Scientist: The target is a bacterial 3-dehydroquinate dehydratase, with this sequence: MKILVVNGPNLNLLGTREPEIYGTVSMEELKGMIAGRALQIGAEVEFFQSNQEGEIIDFIHRYRDADGMIINPAALTHTSFAIRDAISAVDMTAVEVHLSNIHSREEFRRISLIAPVCIGQISGFGIGSYFLGLEALVNHLGKGNTPGVGNV

The starting minibinder is: GIAFATLARDGDEATAEVDLVEARFRRSGDRVTATVEAEDEDTGEIERDTAVLSPKNPQRQFNLLNYPIETAMRIDPETGKAEVLLYAARR

Here is the predicted structure of the unmutated complex.
Amino acid sequence: MKILVVNGPNLNLLGTREPEIYGTVSMEELKGMIAGRALQIGAEVEFFQSNQEGEIIDFIHRYRDADGMIINPAALTHTSFAIRDAISAVDMTAVEVHLSNIHSREEFRRISLIAPVCIGQISGFGIGSYFLGLEALVNHLGKGNTPGVGNV
Amino acid sequence: GIAFATLARDGDEATAEVDLVEARFRRSGDRVTATVEAEDEDTGEIERDTAVLSPKNPQRQFNLLNYPIETAMRIDPETGKAEVLLYAARR
Repeated sequence: MKILVVNGPNLNLLGTREPEIYGTVSMEELKGMIAGRALQIGAEVEFFQSNQEGEIIDFIHRYRDADGMIINPAALTHTSFAIRDAISAVDMTAVEVHLSNIHSREEFRRISLIAPVCIGQISGFGIGSYFLGLEALVNHLGKGNTPGVGNV
Repeated sequence: GIAFATLARDGDEATAEVDLVEARFRRSGDRVTATVEAEDEDTGEIERDTAVLSPKNPQRQFNLLNYPIETAMRIDPETGKAEVLLYAARR
């Protein structure tokens, strides 16, 4: 089972800026933690981070054969119809995640253009949002693969 | 990057390497001893550490030469083989 873990703009700086909002764990530490947790549940992960919308889209296209995706689109959450369309076009099973609770922040952060093409959104649990997203995604994919469960 | 290895039996050993980070894994029952070594490309400095992984504590993070490293293990319930993982970022 192959899961993409995609991070949008500025998430390469995780752990070095705004620690009162995002915590002190670096993106590289987080990626290691995610990879180790994925091993426990029988999944393999492919990481990608970019500040460029087009690079994220190209990555989604390139790895369209993956079983699912965890995506933290960062600021592109609120602006990118292009990422939304990419997820839909390749029929990617995706979970949207956020470190902070986007619904308790500025009003413009309450709307996600990405959420409607995802199976769900997990927001506000710090780096825990990624682990919860991984669990949710793998569980969803396992239900779809259970023989005799009327998924035809 | 990520590297995987498999330890089929008690006493088996394997190595995994990502860039200038090497992990040596040795199986004893359901436990795996991970010895991790990092090298600084510019200075040749080497830092090393060891941890024991088990089903109850299946992941261990190292920070060698200020470089984050993760090791993990799982016993496959169908085969009984130990699967091990090394994660390290490229510098």

All structures and binding outcomes here come from a model, and none is a measurement. What does P68Q/A89Y do in the first round?

Colleague: It is predicted to diminish binding sharply. In the parent sequence, binder Pro68 rests against the target's helical Glu28 and Glu29, and Ala89 also meets Glu28. The variant has no reliable placement. Larger side chains may crowd this patch, but neither substitution can be singled out.

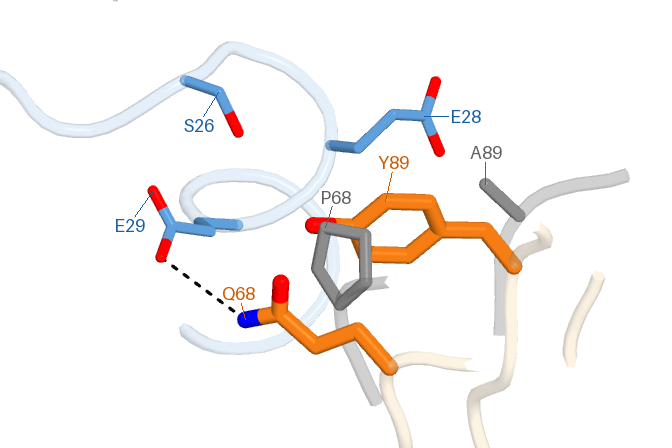
P68Q/A89Y near target Ser26, Glu28 and Glu29, with old side chains gray, new ones orange and target residues blue. Throughout, dashed lines are the polar contacts of just the one model drawn; a bond that most other predictions lack is treated as absent in the text.

Scientist: What about F4A/Y87N?

Colleague: Predicted binding is much weaker, and the binder's position becomes uncertain. Its Phe4 only grazes target Leu39 and Glu44, but Tyr87 hydrogen-bonds to target Glu28 and lies over Lys31 and Gly32. Glycine leaves room for a ring to approach the helix, a fit that short asparagine probably cannot reproduce. Losing Phe4 may also matter.

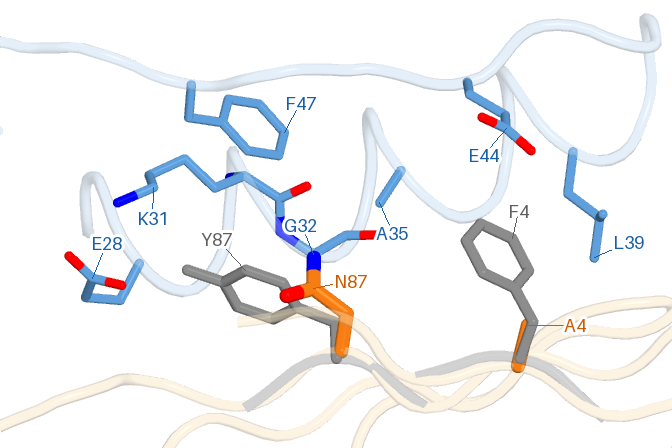
F4A/Y87N overlaid on the earlier pose, with target Glu28, Lys31, Gly32, Leu39 and Glu44.

Scientist: And P68D/Y87F?

Colleague: The predicted effect is strongly negative, with no dependable binding arrangement. Phenylalanine keeps the binder's ring at 87 but lacks the hydroxyl for hydrogen bonding, while Asp68 brings negative charge toward target Glu28 and Glu29. Either could be responsible.

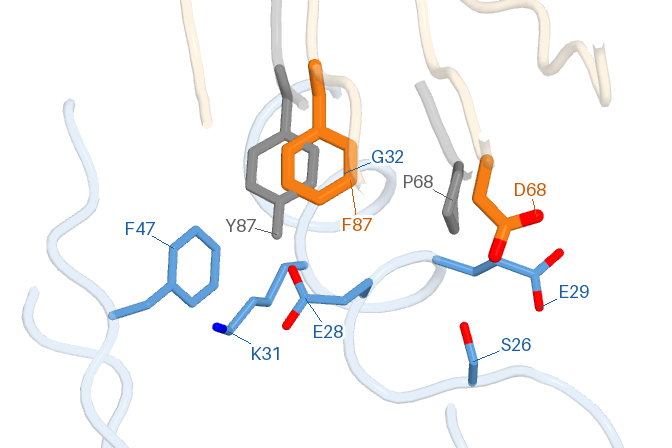
P68D/Y87F beside target Glu28, Glu29, Lys31 and Gly32.

Scientist: How does P68H/Y87E fare at the same positions?

Colleague: It is expected to hurt badly, leaving the complex poorly defined. Binder Glu87 would put an acid near target Glu28 and give up the ring over Gly32, while His68 is bulkier than the proline it replaces. Their separate effects are unknown.

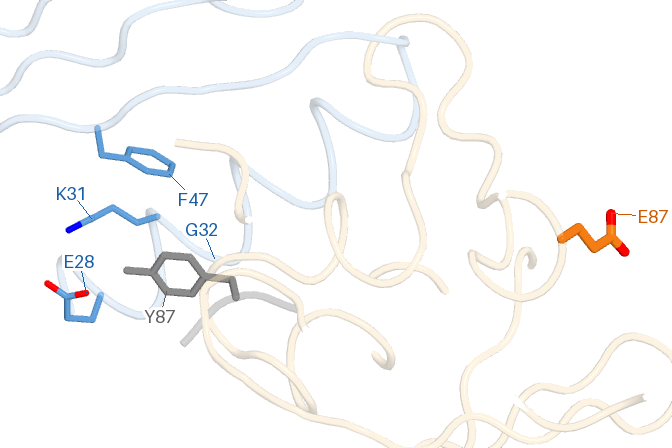
Y87E overlaid on the earlier pose, with target Glu28, Lys31 and Gly32.

Scientist: What happens with Q59L/R74M?

Colleague: Predicted binding is greatly reduced. Binder Gln59 touches target Gly36 and hydrogen-bonds to the backbone of Met33 and Arg37, while binder Arg74 lies against Leu39 and Gln40. Both replacements lack polar tips, which may suit this stretch of helix poorly, but the variant's placement is too uncertain to tell.

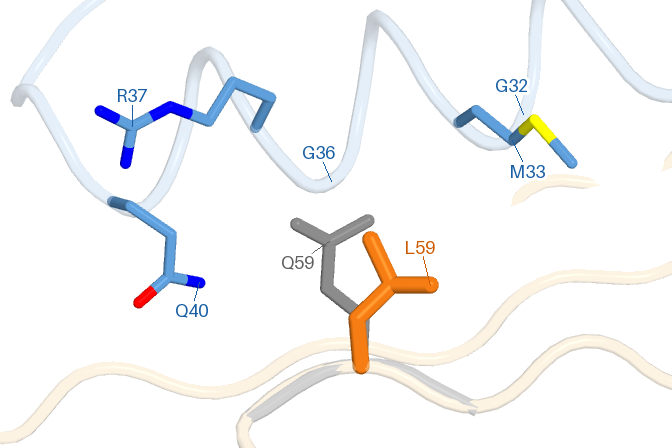
Q59L overlaid on the earlier pose, with target Met33, Gly36, Arg37 and Gln40.

Scientist: What does F4Y/E83K do?

Colleague: It is predicted to boost binding, and becomes the parent sequence. Binder Phe4 and Glu83 only brushed the target. Now Tyr4 rests against target Glu44 and hydrogen-bonds to the backbone of Val45, on a strand beside the helix. Lys83 lies along target Leu39 and forms a salt bridge with Glu44.

The added hydroxyl and reversed charge plausibly both contribute. The gain comes even though binder Gln59 loses its backbone hydrogen bonds and Ala72 loses contact with target Gly36.

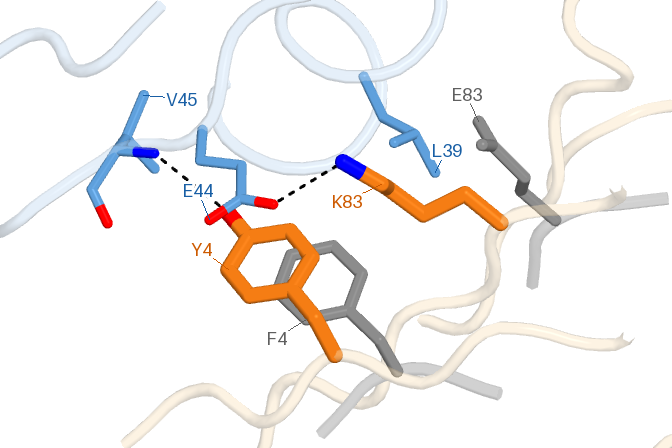
F4Y/E83K with target Leu39, Glu44 and Val45.

Scientist: From there, what about P58N/K83M?

Colleague: Predicted binding is far weaker. Asn58, in a binder loop, meets target Gln40 as proline did. Uncharged Met83, however, loses the salt bridge and only skims Leu39 and Glu44. The backbone hydrogen bond from binder Met73 to target Gln40 also disappears. The missing charge is a likely cause, though a more flexible loop could contribute.

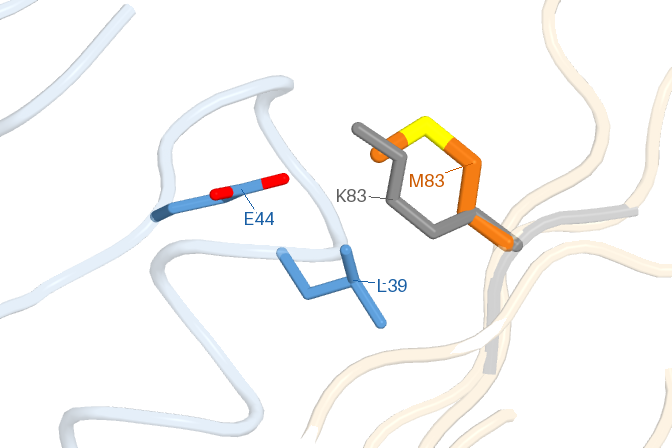
K83M with target Leu39 and Glu44.

Scientist: And Y4R/Q61F?

Colleague: The pair is expected to hurt considerably, and no trustworthy complex emerges. Arginine might seem suited to target Glu44, but it removes the binder tyrosine that fits against that residue and bonds to Val45. Phe61 also adds bulk where glutamine scarcely reached target Met33, so the cause is unresolved.

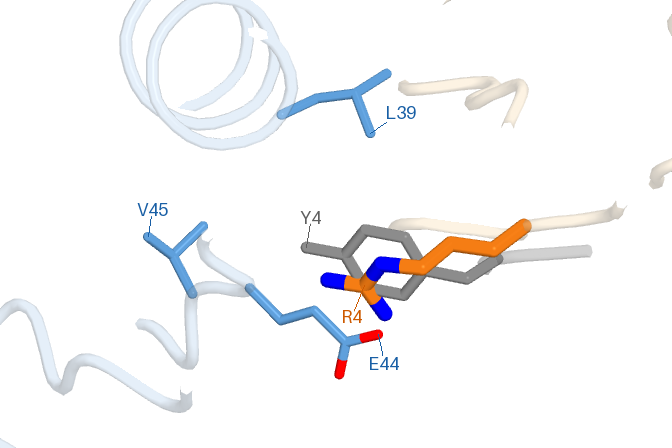
Y4R near target Leu39, Glu44 and Val45.

Scientist: How does Q59E/P68V compare?

Colleague: Predicted binding is improved, and both substitutions join the parent sequence. Binder Glu59 keeps glutamine's contact with target Gly36 and also reaches Gln40. Val68 sits against target Glu29, where Pro68 had come to make only glancing contact. Valine is compact and favors strands, so it may suit this binder strand better than proline, but the credit cannot be divided.

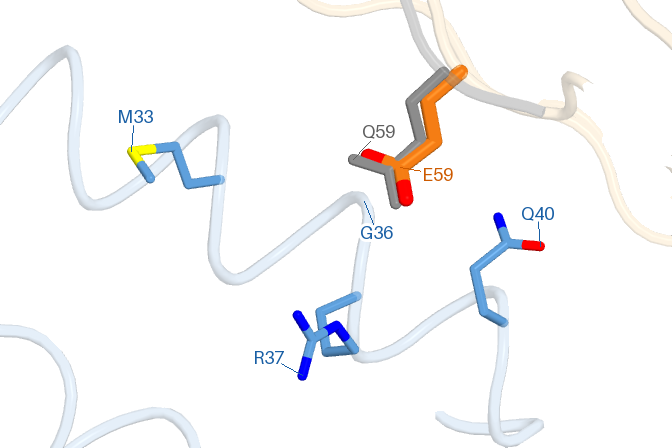
Q59E with target Met33, Gly36, Arg37 and Gln40.

Scientist: What is the result of N63R/L85V?

Colleague: The predicted effect is heavily negative, and the binder has no settled position. Its Asn63 makes no lasting target contact, whereas Leu85 fits against the hydrophobic patch of target Ala35 and Leu39. Valine may be too short to fill that space, although this pair alone cannot establish that.

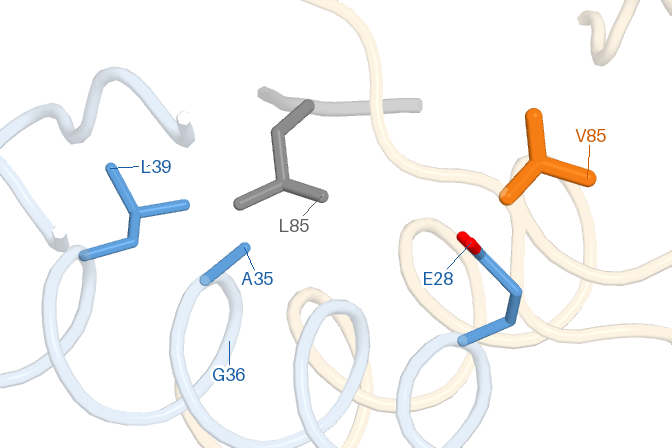
L85V overlaid on the earlier pose, with target Ala35, Gly36 and Leu39.

Scientist: What about V36I/E39T in the binder?

Colleague: Predicted binding is essentially unchanged, so the parent sequence stays. Both positions are on a binder strand that has no persistent contact with the target through either the old or the new side chains.

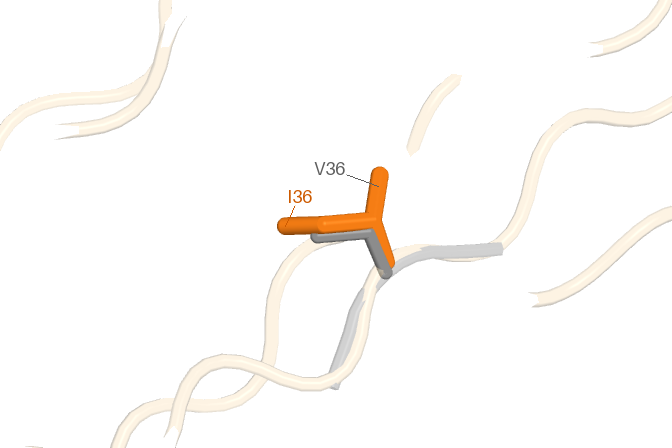
V36I, with no target residue close enough to be drawn.

Scientist: And N63R/T71V?

Colleague: The predicted effect is about neutral, and neither is kept. Binder Arg63 gains a salt bridge with target Glu29, while position 71 stays out of contact. An exposed ion pair may gain little over contact with water. Since arginine is tolerated here, L85V becomes the likelier cause of the earlier N63R/L85V loss.

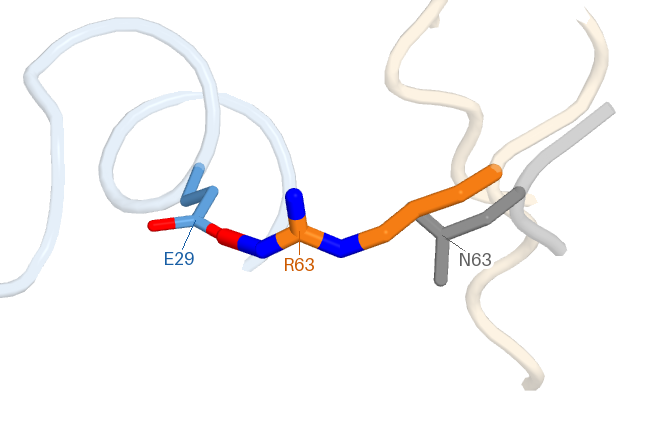
N63R with target Glu29.

Scientist: What does K83Q/Y87R do?

Colleague: It is predicted to diminish binding severely, with no credible placement remaining. Neutral Gln83 cannot keep the binder's salt bridge to target Glu44. Arg87 replaces the tyrosine that covers target Glu28, Lys31 and Gly32 and bonds to Glu28's backbone. Both ends of the interface are altered, so either may account for the loss.

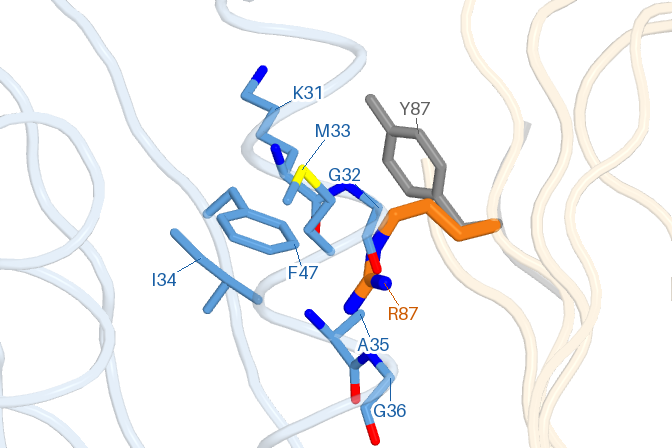
Y87R overlaid on the earlier pose, with target Lys31, Gly32 and Ala35.

Scientist: How about E70F/K83R?

Colleague: Predicted binding stays about the same, and the parent sequence is retained. Binder Phe70 spreads across target Glu29, Gly32 and Met33, where glutamate met only Gly32. Arg83 preserves the Leu39 contact and the Glu44 salt bridge, suggesting that either positive residue can serve. The contacts don't explain why the broader coverage brings no gain.

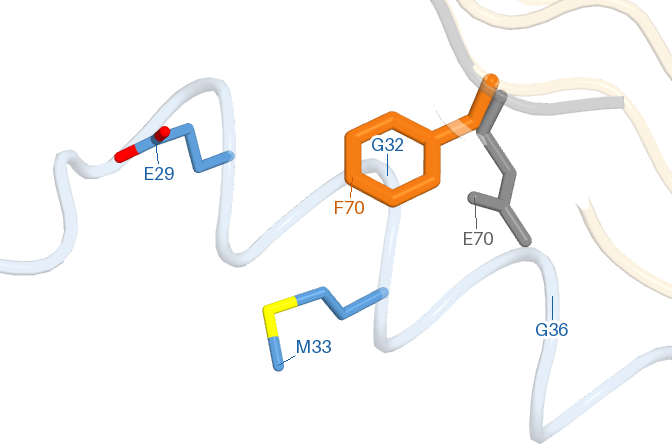
E70F with target Glu29, Gly32, Met33 and Gly36.

Scientist: And Y4H/L85I?

Colleague: Predicted binding is much reduced. Binder His4 hardly reaches target Glu44 and loses the hydrogen bond to Val45, while Ile85 still meets Ala35 and Leu39. Binder Lys83 also loses its Leu39 contact and salt bridge, and Arg74 leaves target Gly42. Tyrosine may help hold this whole corner together, though isoleucine's different branching could also shift it.

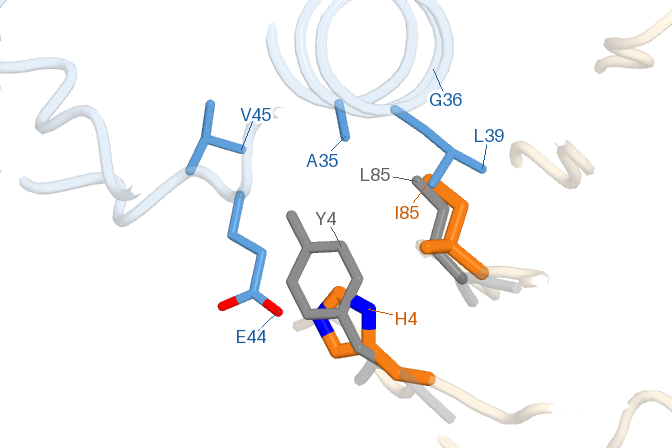
Y4H/L85I with target Ala35, Leu39, Glu44 and Val45.

Scientist: Which design is best overall?

Colleague: The one carrying F4Y/Q59E/P68V/E83K. Its predicted binding is far stronger than the starting design's, and its interface is modelled with confidence. Its sequence is: GIAYATLARDGDEATAEVDLVEARFRRSGDRVTATVEAEDEDTGEIERDTAVLSPKNPERQFNLLNYVIETAMRIDPETGKAKVLLYAARR

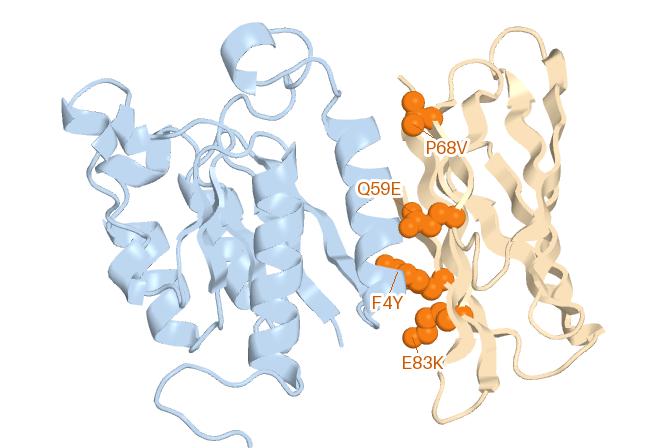
The final complex, with the target pale blue, the binder pale orange and side chains that differ from the start as orange spheres.

Scientist: What does this target want from a binder?

Colleague: The predictions favor a sheet lying along the target helix from Glu28 to Gln40 and reaching the neighboring strand. At that strand, they favor binder Tyr4 bonding to Val45's backbone, and a long positive side chain at 83, lysine or arginine, pairing with Glu44.

Along the helix, they favor binder Leu85 against target Ala35 and Leu39, and Tyr87 over Lys31 and Gly32 with a hydrogen bond to Glu28. Compact binder Val68 and Ala89 meet target Glu29 and Glu28, respectively. Binder Pro58, Glu59, Arg74 and the backbone of Met73 gather around target Gln40.

The changes to avoid are replacing either tyrosine, neutralizing position 83, shortening Leu85, and putting bulky or polar residues at 68. Extra contacts from binder positions 63 and 70 bring no clear predicted benefit. Because every round pairs substitutions, these preferences for individual positions remain inferences.